The target is the bacterial putative HTH-type transcriptional regulator YurK.

Target sequence: MLAPSMSKPHYLQLARQLTEGITQGRYPLGTLLPTELQLCELYGTSRHTVRAALNELQLLGLVSRRKNVGTRVTATQVRHGFQPTLA

Starting nanobody, numbered sequentially along the chain: QVQLVESGGGLVQAGDSLRLSCAASGRTDSISIMGWFRQAPGKERERVASIFSWSGGTDYADSVKGRFTISRDNAKRTLYLQMNTLKPEDTAVYYCAALLIGGGTYWGQGTQVTVSS

Predicted structure:
């Protein structure tokens, strides 16, 4: 792409921030993250983007997502030695 | 259980700068995300900038990128919005907001910013 006309994936930026919040202890193990609506409002983005960010956290093993429960912190560290470098 | 009080608004000319402050009191240790929002007459409230309390990471609406800077002084429990190169389109009531861990969103009462040409 000669000039990116679109922002980088917003969901990865949000996911990075939430990951840091978890690993730095702001969101303790076993607690719920903010709701999708709260994140949409404060981060100023779509539910689509917020859901993508929460899915990323789930793929990283940091949270579990369950209907009618929300998004719960299940780990406080991304696995050691694993780098989320995309090819 | 958080109180937010904005200050620093006023009447300025296009091209001027202003710094808004938001003093937080109460259970401020539970604040996770803070932001500045604005509402112009006849328009819906829009997010201007956000900051994560743990990392200092920020995000800006496209309309203010490069002109506005959000920052926080944790020791003073104060959120700032430095607004440079102000335009008449920036005229609005500006609100501070905070999201608490395990709680809701709290809002200040707002401060008026008016930019004349």
């Amino acid at each position: 792409m000669l000039a990116p006309s679109m922002s980088k994936p917003h969901y990865l930026q949000l996911a990075r921030q939430l990951t840091e919040g978890i690993t730095q202890g702001r969101y303790p193990l076993g607690t719920l993250l903010p709701t999708e609506l709260q994140l949409c409002e404060l981060y100023g983005t779509s539910r689509h983007t917020v859901r993508a960010a929460l899915n990323e956290l789930q793929l990283l093993g940091l949270v579990s997502r369950r209907k009618n429960v929300g998004t719960r912190v299940t780990a406080t560290q991304v696995r050691h030695g694993f780098q989320p470098t995309l090819a | 259980q958080v109180q937010l009080v904005e200050s620093g608004g006023g009447l300025v000319q296009a091209g001027d700068s202003l710094r808004l402050s938001c003093a937080a009191s109460g259970r401020t240790d539970s604040i996770s995300i803070m932001g500045w929002f604005r509402q112009a007459p006849g328009k819906e409230r829009e997010r201007v900038a956000s900051i994560f309390s743990w990392s200092g990471g920020t995000d800006y609406a496209d309309s203010v990128k490069g002109r506005f800077t959000i920052s926080r002084d944790n020791a003073k429990r104060t959120l700032y919005l430095q607004m440079n190169t102000l335009k008449p389109e920036d005229t609005a009531v500006y609100y501070c907001a905070a999201l608490l861990i395990g709680g809701g969103t709290y809002w200040g009462q707002g401060t008026q910013v008016t930019v004349s040409s």

All structures and binding effects here are computed rather than measured.

## Trial 1: S50I and D59V

In the binder's CDR2, Ser50 hydrogen-bonds to the backbone of target Leu42, and Asp59 lies against target Tyr43. Binding is evaluated for S50I with D59V, and the pair is predicted to help, becoming the reference. Ile50 trades the hydrogen bond for contact with both Leu42 and Tyr43, while Val59 stays against Tyr43. Binder Trp54 gains a hydrogen bond to target Gln17, and binder Arg47 stops resting against target Tyr43 and Gly44. Nonpolar side chains probably suit this hydrophobic patch better, though neither mutation can be credited alone.

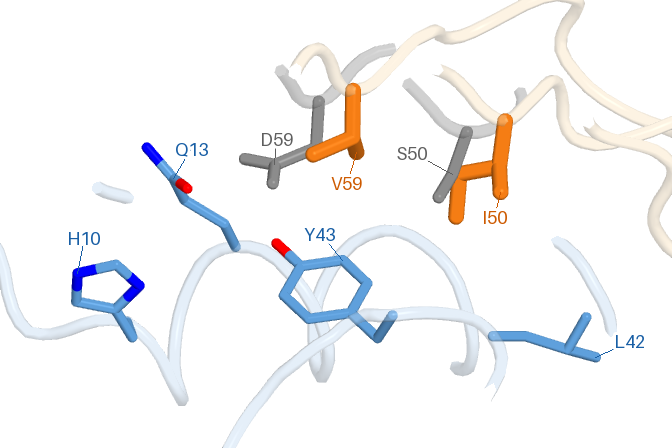
S50I and D59V near target Leu42 and Tyr43, with old side chains in gray, new ones in orange and target residues in blue. Here and below, any dashes link polar atoms that lie close in one sampled model; the text counts only contacts that most of the models share.

## Trial 2: S55G and G57S

Also in CDR2, Ser55 hydrogen-bonds to target Gln17, which Gly57 only grazes. Together, S55G and G57S greatly weaken predicted affinity, and the reference stands. The variant cannot be placed reliably on the target. Losing the hydroxyl at 55 may matter, as may losing glycine's backbone freedom at 57.

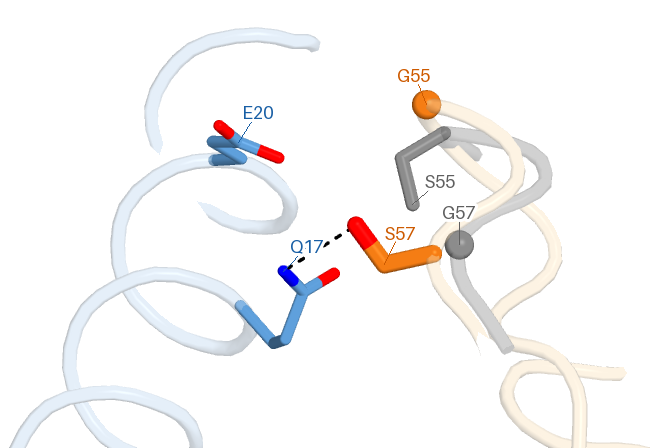
S55G and G57S beside target Gln17 and Glu20.

## Trial 3: S30Y and S32Y

CDR1 faces a target loop, where binder Ser30 brushes Arg26 and binder Ser32 hydrogen-bonds to Tyr27. It would seem that S30Y with S32Y leaves predicted affinity far lower, so both are dropped. No dependable binding mode emerges. Two large rings in place of small serines may crowd this loop.

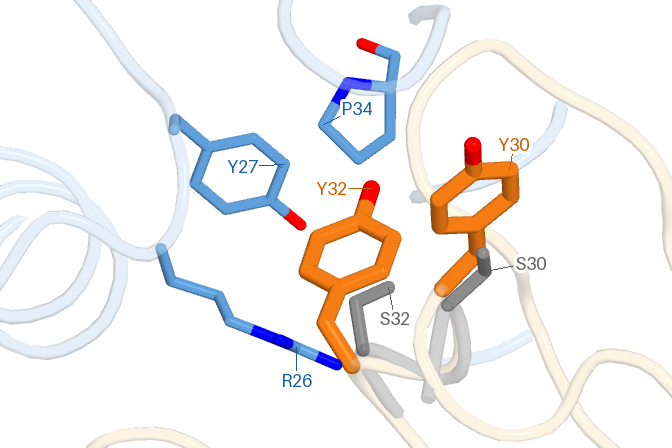
S30Y and S32Y laid onto the reference pose, with target Arg26, Tyr27 and Pro34.

## Trial 4: I50Y and F52N

Here I50Y and F52N are examined in CDR2, where Ile50 contacts target Leu42 and Tyr43, and Phe52 lies against target Gln17 and Tyr43. Modelled binding is greatly diminished, and the reference stays. The complex has no trustworthy arrangement. Both of these hydrophobic neighbours of Tyr43 change at once, one growing and the other turning small and polar, and either could be responsible.

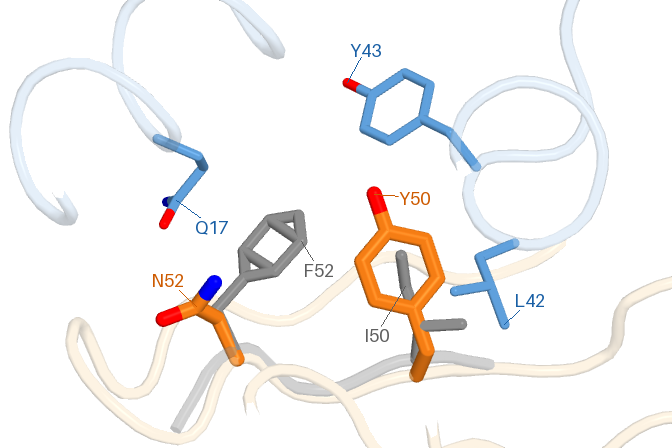
I50Y and F52N superimposed on the reference pose, near target Gln17, Leu42 and Tyr43.

## Trial 5: I101L

Ile101 in CDR3 rests against target Arg26. Binding is evaluated for I101L, which is predicted to hurt it and is not kept. Leu101 touches target Tyr27 instead of Arg26. Since the two side chains match in size and are similarly hydrophobic, shape is the likely cause: isoleucine branches closer to the backbone and may fit this loop better.

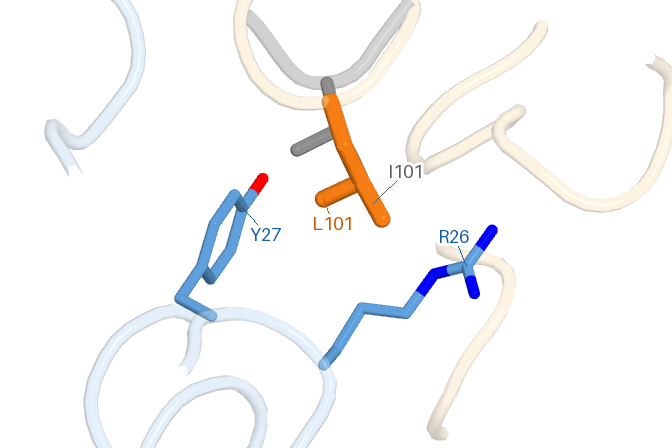
I101L next to target Arg26 and Tyr27.

## Trial 6: S30I and S55N

Ser30 in CDR1 has only marginal contact with target Arg26, and Ser55 in CDR2 hydrogen-bonds to target Gln17. The combination of S30I and S55N improves predicted affinity and becomes the reference. Ile30 remains marginal, but Asn55 hydrogen-bonds to both Gln17 and target Glu20. Binder Ser32 settles against target Arg26 and Tyr27, while binder Ser53 loses a hydrogen bond to Arg26. The longer reach of the asparagine amide along the helix is a plausible explanation, although S55N is not tested alone.

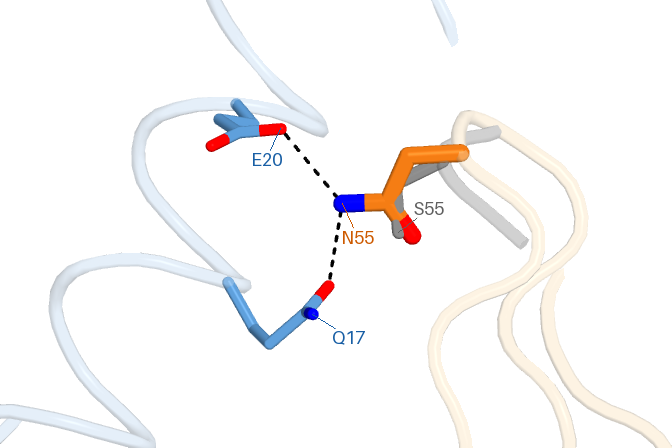
S55N with target Gln17 and Glu20.

## Trial 7: S32F and W54F

Ser32 in CDR1 touches target Arg26 and hydrogen-bonds to target Tyr27. Trp54 in CDR2 spans target Gln17, Glu20, Gly21, Arg26 and Tyr27, with hydrogen bonds to Gln17 that include its backbone. S32F with W54F appears to leave computed affinity lower, and neither is retained.

Phe32 moves to target Leu14, Gln17, Leu18 and Leu39, while Phe54 touches Glu20, Gln24 and Arg26. The hydrogen bonds of both old residues disappear, as does one from the backbone of binder Ile31 to Arg26. The interface seems to rearrange, with new hydrophobic contacts failing to repay the lost polar ones.

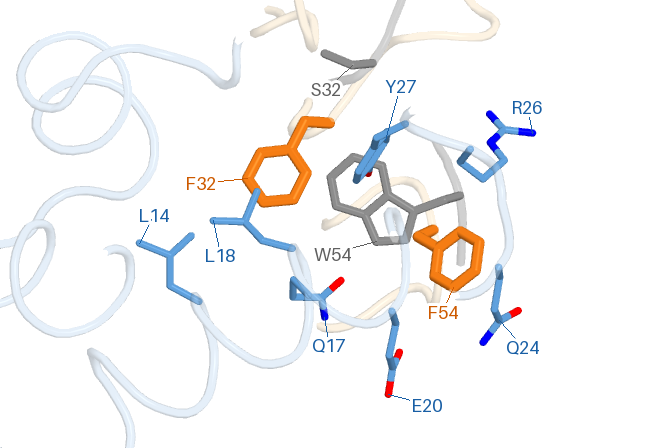
S32F and W54F among target Leu14, Gln17, Leu18, Glu20, Gln24, Arg26 and Tyr27.

## Trial 8: S53P and L99Y

This trial examines S53P in CDR2, where serine skims target Arg26, and L99Y in CDR3, where leucine contacts target Pro34, Gln38 and Leu42. Predicted binding is diminished, so the reference holds. Pro53 stays peripheral. Tyr99 gives up Pro34 and adds a hydrogen bond to target Glu41. Despite some other gains, binder Phe37 leaves Leu42, binder Ile50 leaves target Tyr43, and binder Gly103 loses its backbone hydrogen bond to Gln38. The larger ring may disturb the hydrophobic patch, or proline may strain CDR2.

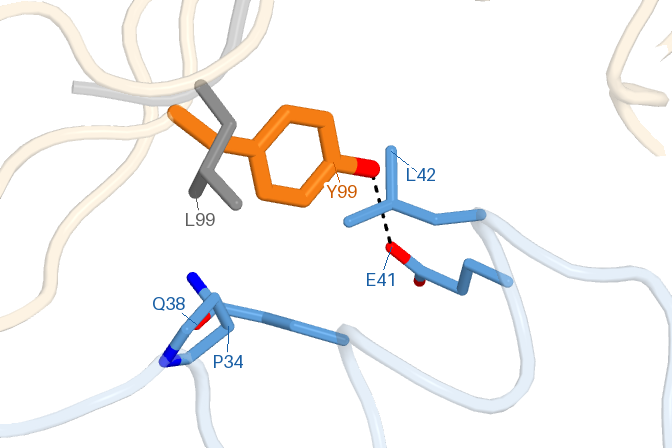
L99Y beside target Pro34, Gln38, Glu41 and Leu42.

## Trial 9: I50L

Ile50 in CDR2 sits against target Leu42 and Tyr43. Evaluated on its own, I50L is predicted to hurt binding severely and is discarded. No reliable complex is found. The starting serine supports a bound pose, so hydrophobicity alone cannot be the requirement. More likely the space is tight, admitting serine or isoleucine but not a side chain that branches farther out.

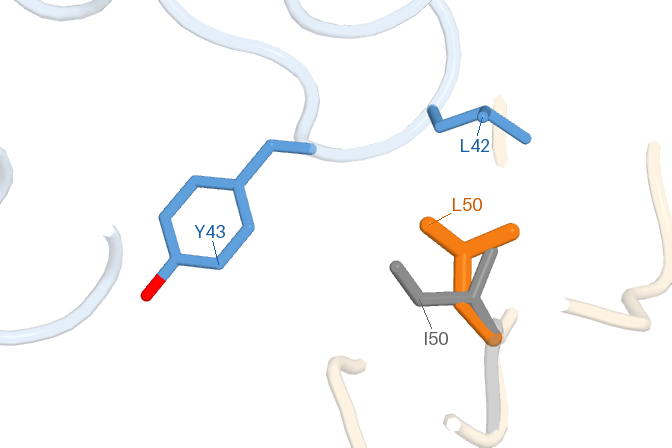
I50L laid onto the reference pose, with target Leu42 and Tyr43.

## Trial 10: F52Y and G57E

In CDR2, Phe52 contacts target Gln17 and Tyr43, and Gly57 lies at the edge of Gln17. F52Y with G57E sharply weakens predicted affinity, leaving the reference in place. The binder's position becomes uncertain. The added hydroxyl may not fit, or the new negative charge may be unwelcome near target Glu20.

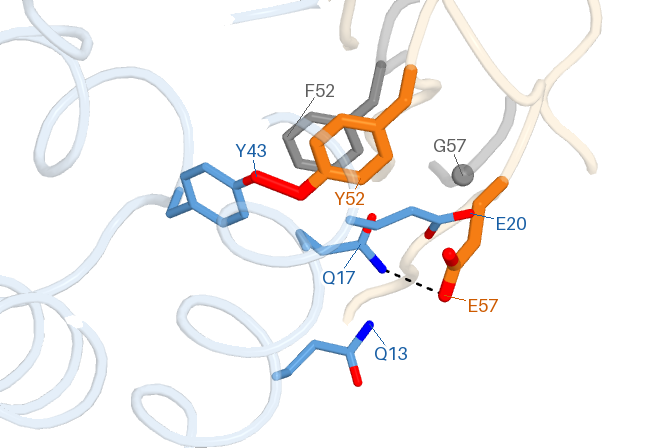
F52Y and G57E near target Gln13, Gln17, Glu20 and Tyr43.

## Trial 11: I101S

In the current reference, Ile101 of CDR3 lies against both target Arg26 and Tyr27. It would seem that I101S leaves modelled affinity much lower, and isoleucine stays. The variant has no well-defined pose. Taken with the milder loss for leucine, this suggests that the position needs nonpolar bulk first and the particular shape of isoleucine second.

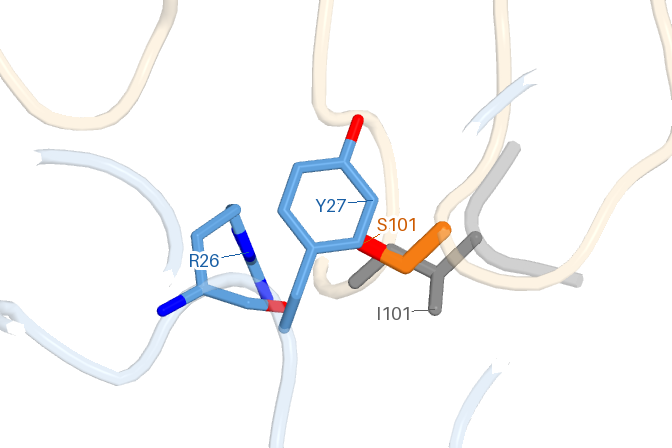
I101S superimposed on the reference pose, beside target Arg26 and Tyr27.

## Trial 12: I31V and F52I

Here the mutations are I31V, at a CDR1 residue whose backbone hydrogen-bonds to target Arg26, and F52I, at the CDR2 ring touching target Gln17 and Tyr43. Computed binding is greatly diminished, and both are set aside. No convincing binding mode remains. Valine can in principle keep a backbone bond, so suspicion falls more on the loss of the flat ring at 52, though the pair is not separated.

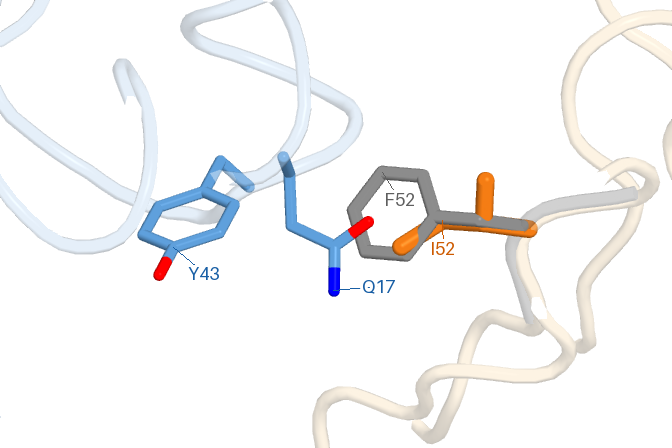
F52I laid onto the reference pose, with target Gln17 and Tyr43.

## Trial 13: T105P

Thr105 in CDR3 makes only glancing contact with target Gln38. Binding is evaluated for T105P, which hurts it in the prediction and is not adopted. Pro105 reaches target Glu41 and Leu42, and the backbone hydrogen bond to Gln38 shifts from binder Gly103 to Gly104. In the binder's framework, Phe37 loses contact with Glu41 and Arg45 loses its salt bridge to it. Proline probably reshapes the loop at the expense of these interactions.

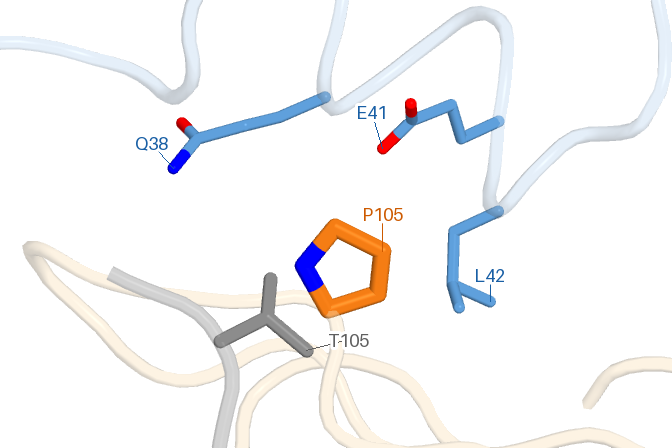
T105P near target Gln38, Glu41 and Leu42.

## Trial 14: F52Y

F52Y now stands alone, adding only a hydroxyl to the CDR2 ring that contacts target Gln17 and Tyr43. It greatly weakens predicted affinity, so phenylalanine stays. Again the binder cannot be placed reliably, which shows that G57E is not needed for the loss in trial 10. The ring tip may have no room for a hydroxyl, or no partner to satisfy it.

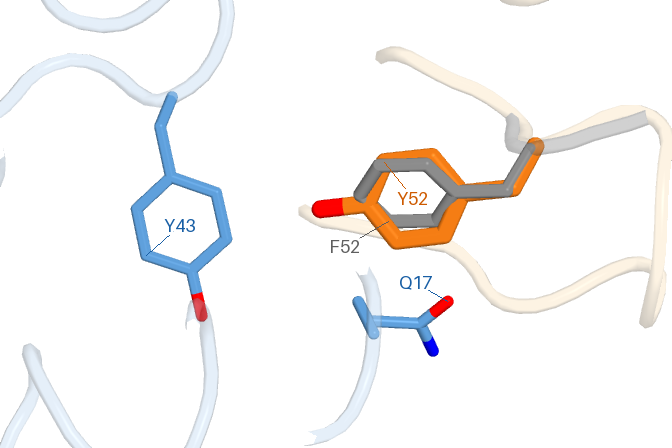
F52Y superimposed on the reference pose, by target Gln17 and Tyr43.

## Trial 15: I50S and W54F

I50S restores the starting serine where Ile50 touches target Leu42 and Tyr43. W54F shrinks the CDR2 ring that hydrogen-bonds to target Gln17 and extends to Arg26 and Tyr27. The pair seems to leave predicted affinity far lower and is dropped. No credible pose results, although each residue permits one in an earlier design. Weakening two parts of the interface together may be more than it can absorb.

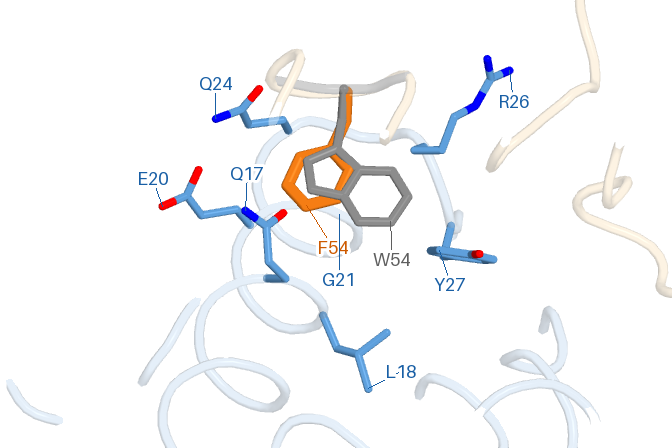
W54F laid onto the reference pose, among target Gln17, Glu20, Gly21, Arg26 and Tyr27.

## Trial 16: D29Y and G103N

Here D29Y and G103N are examined. Both old residues hydrogen-bond through their backbones, Asp29 in CDR1 to target Arg26 and Gly103 in CDR3 to target Gln38. Modelled binding is diminished, and the reference is unchanged. Neither new residue keeps a consistent contact with the target. Backbone bonds depend on loop conformation, which the new side chains may alter.

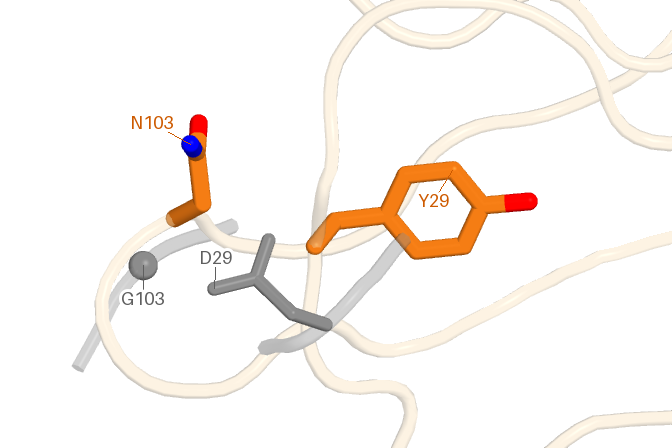
D29Y and G103N, with no target residue close enough to be drawn.

## Trial 17: F52H and W54Q

Phe52 and Trp54 of CDR2 both contact target Gln17, with Phe52 also reaching Tyr43 and Trp54 covering Glu20, Gly21, Arg26 and Tyr27. Binding is evaluated for F52H with W54Q, which is predicted to hurt it badly, so neither goes forward. The model finds no dependable arrangement. Histidine and glutamine can form hydrogen bonds, but probably cannot replace the broad nonpolar surface of the original rings.

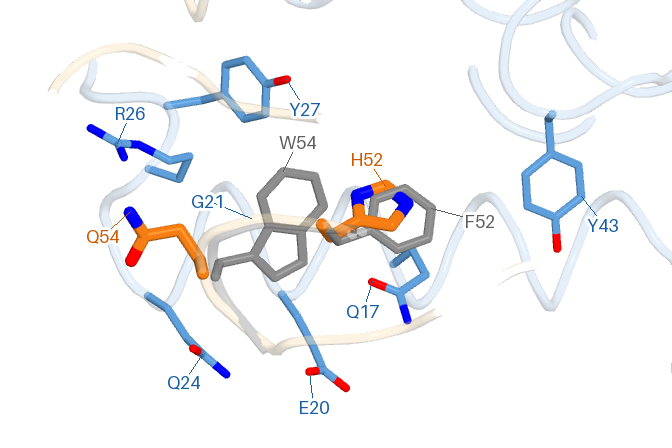
F52H and W54Q superimposed on the reference pose, with target Gln17, Glu20, Gly21, Arg26, Tyr27 and Tyr43.

## Trial 18: I31Y and T105G

The backbone of Ile31 in CDR1 hydrogen-bonds to target Arg26, while Thr105 in CDR3 just brushes target Gln38. I31Y with T105G strongly weakens computed affinity, and the reference remains. The pose is unresolved, and the old contacts do little to explain so large a loss. A bulkier CDR1 or a more flexible CDR3 could contribute.

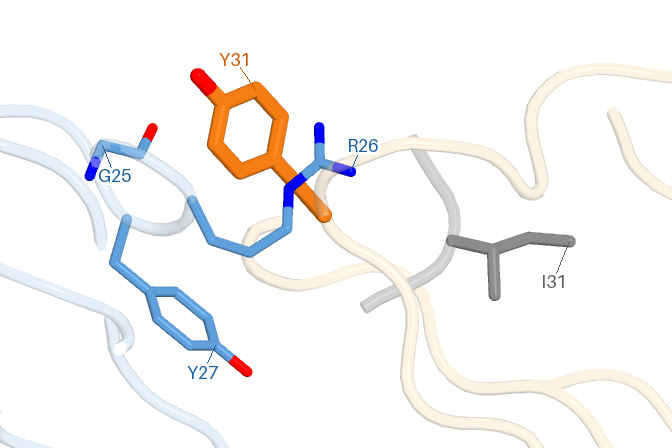
I31Y laid onto the reference pose, near target Gly25, Arg26 and Tyr27.

## Trial 19: L99V

Leu99 in CDR3 contacts target Pro34, Gln38 and Leu42. It would seem that L99V leaves predicted affinity higher, and it becomes the reference. Val99 itself keeps only Leu42, but other binder residues gain: Arg47 meets Leu42, Ile101 reaches target Thr31, and Thr105 hydrogen-bonds to Gln38. The shorter side chain probably lets its neighbours settle closer, consistent with the loss seen when tyrosine occupies this position alongside S53P.

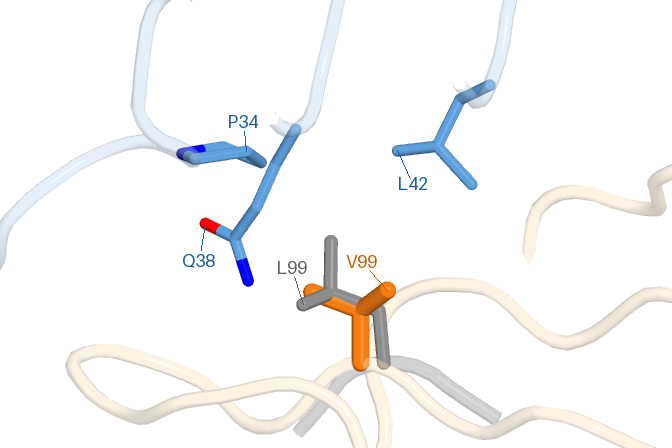
L99V beside target Pro34, Gln38 and Leu42.

## The final design and what the target favors

The best design carries S30I, S50I, S55N, D59V and L99V. It has a confidently modelled interface and is predicted to bind far better than the starting nanobody.

Final sequence: QVQLVESGGGLVQAGDSLRLSCAASGRTDIISIMGWFRQAPGKERERVAIIFSWNGGTVYADSVKGRFTISRDNAKRTLYLQMNTLKPEDTAVYYCAAVLIGGGTYWGQGTQVTVSS

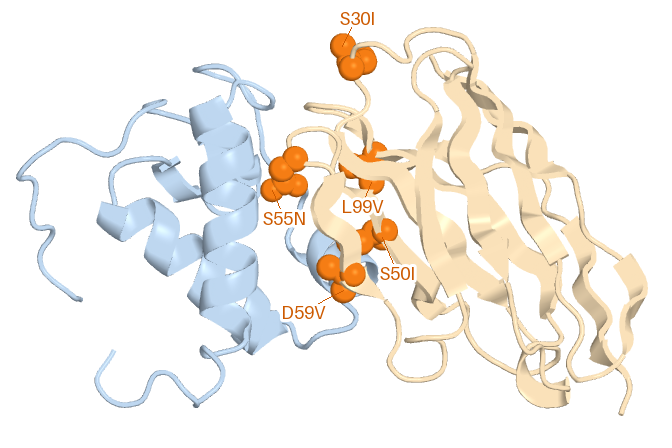
The final complex, with the target in pale blue, the binder in pale orange and side chains that differ from the start as orange spheres.

On the helical patch at target Leu42 and Tyr43, the predictions favor closely fitted nonpolar side chains: binder Ile50, Phe52, Val59 and Val99, supported by Ile33 and Phe37. Shape matters, since leucine at 50 or tyrosine at 52 is enough to lose the pose. Around this patch, binder Arg45 forms a salt bridge with target Glu41, Arg47 hydrogen-bonds to the backbone of Leu42 and Tyr43, and Thr105 hydrogen-bonds to target Gln38.

At target Gln17 and Glu20, the predictions favor a large ring that can donate a hydrogen bond, Trp54, beside a neutral polar residue, Asn55, although the evidence for both comes from paired mutations. At the target's Arg26 and Tyr27 loop, they favor isoleucine at binder position 101, a small serine at 32, and a CDR1 that keeps its backbone hydrogen bonds from Asp29 and Ile31.

The predictions argue against replacing Phe52, Trp54 or Ile101, adding aromatic bulk to CDR1, or putting proline at 105. Side chains that fit their space and preserve their neighbours' interactions fare better than those that merely add contacts of their own.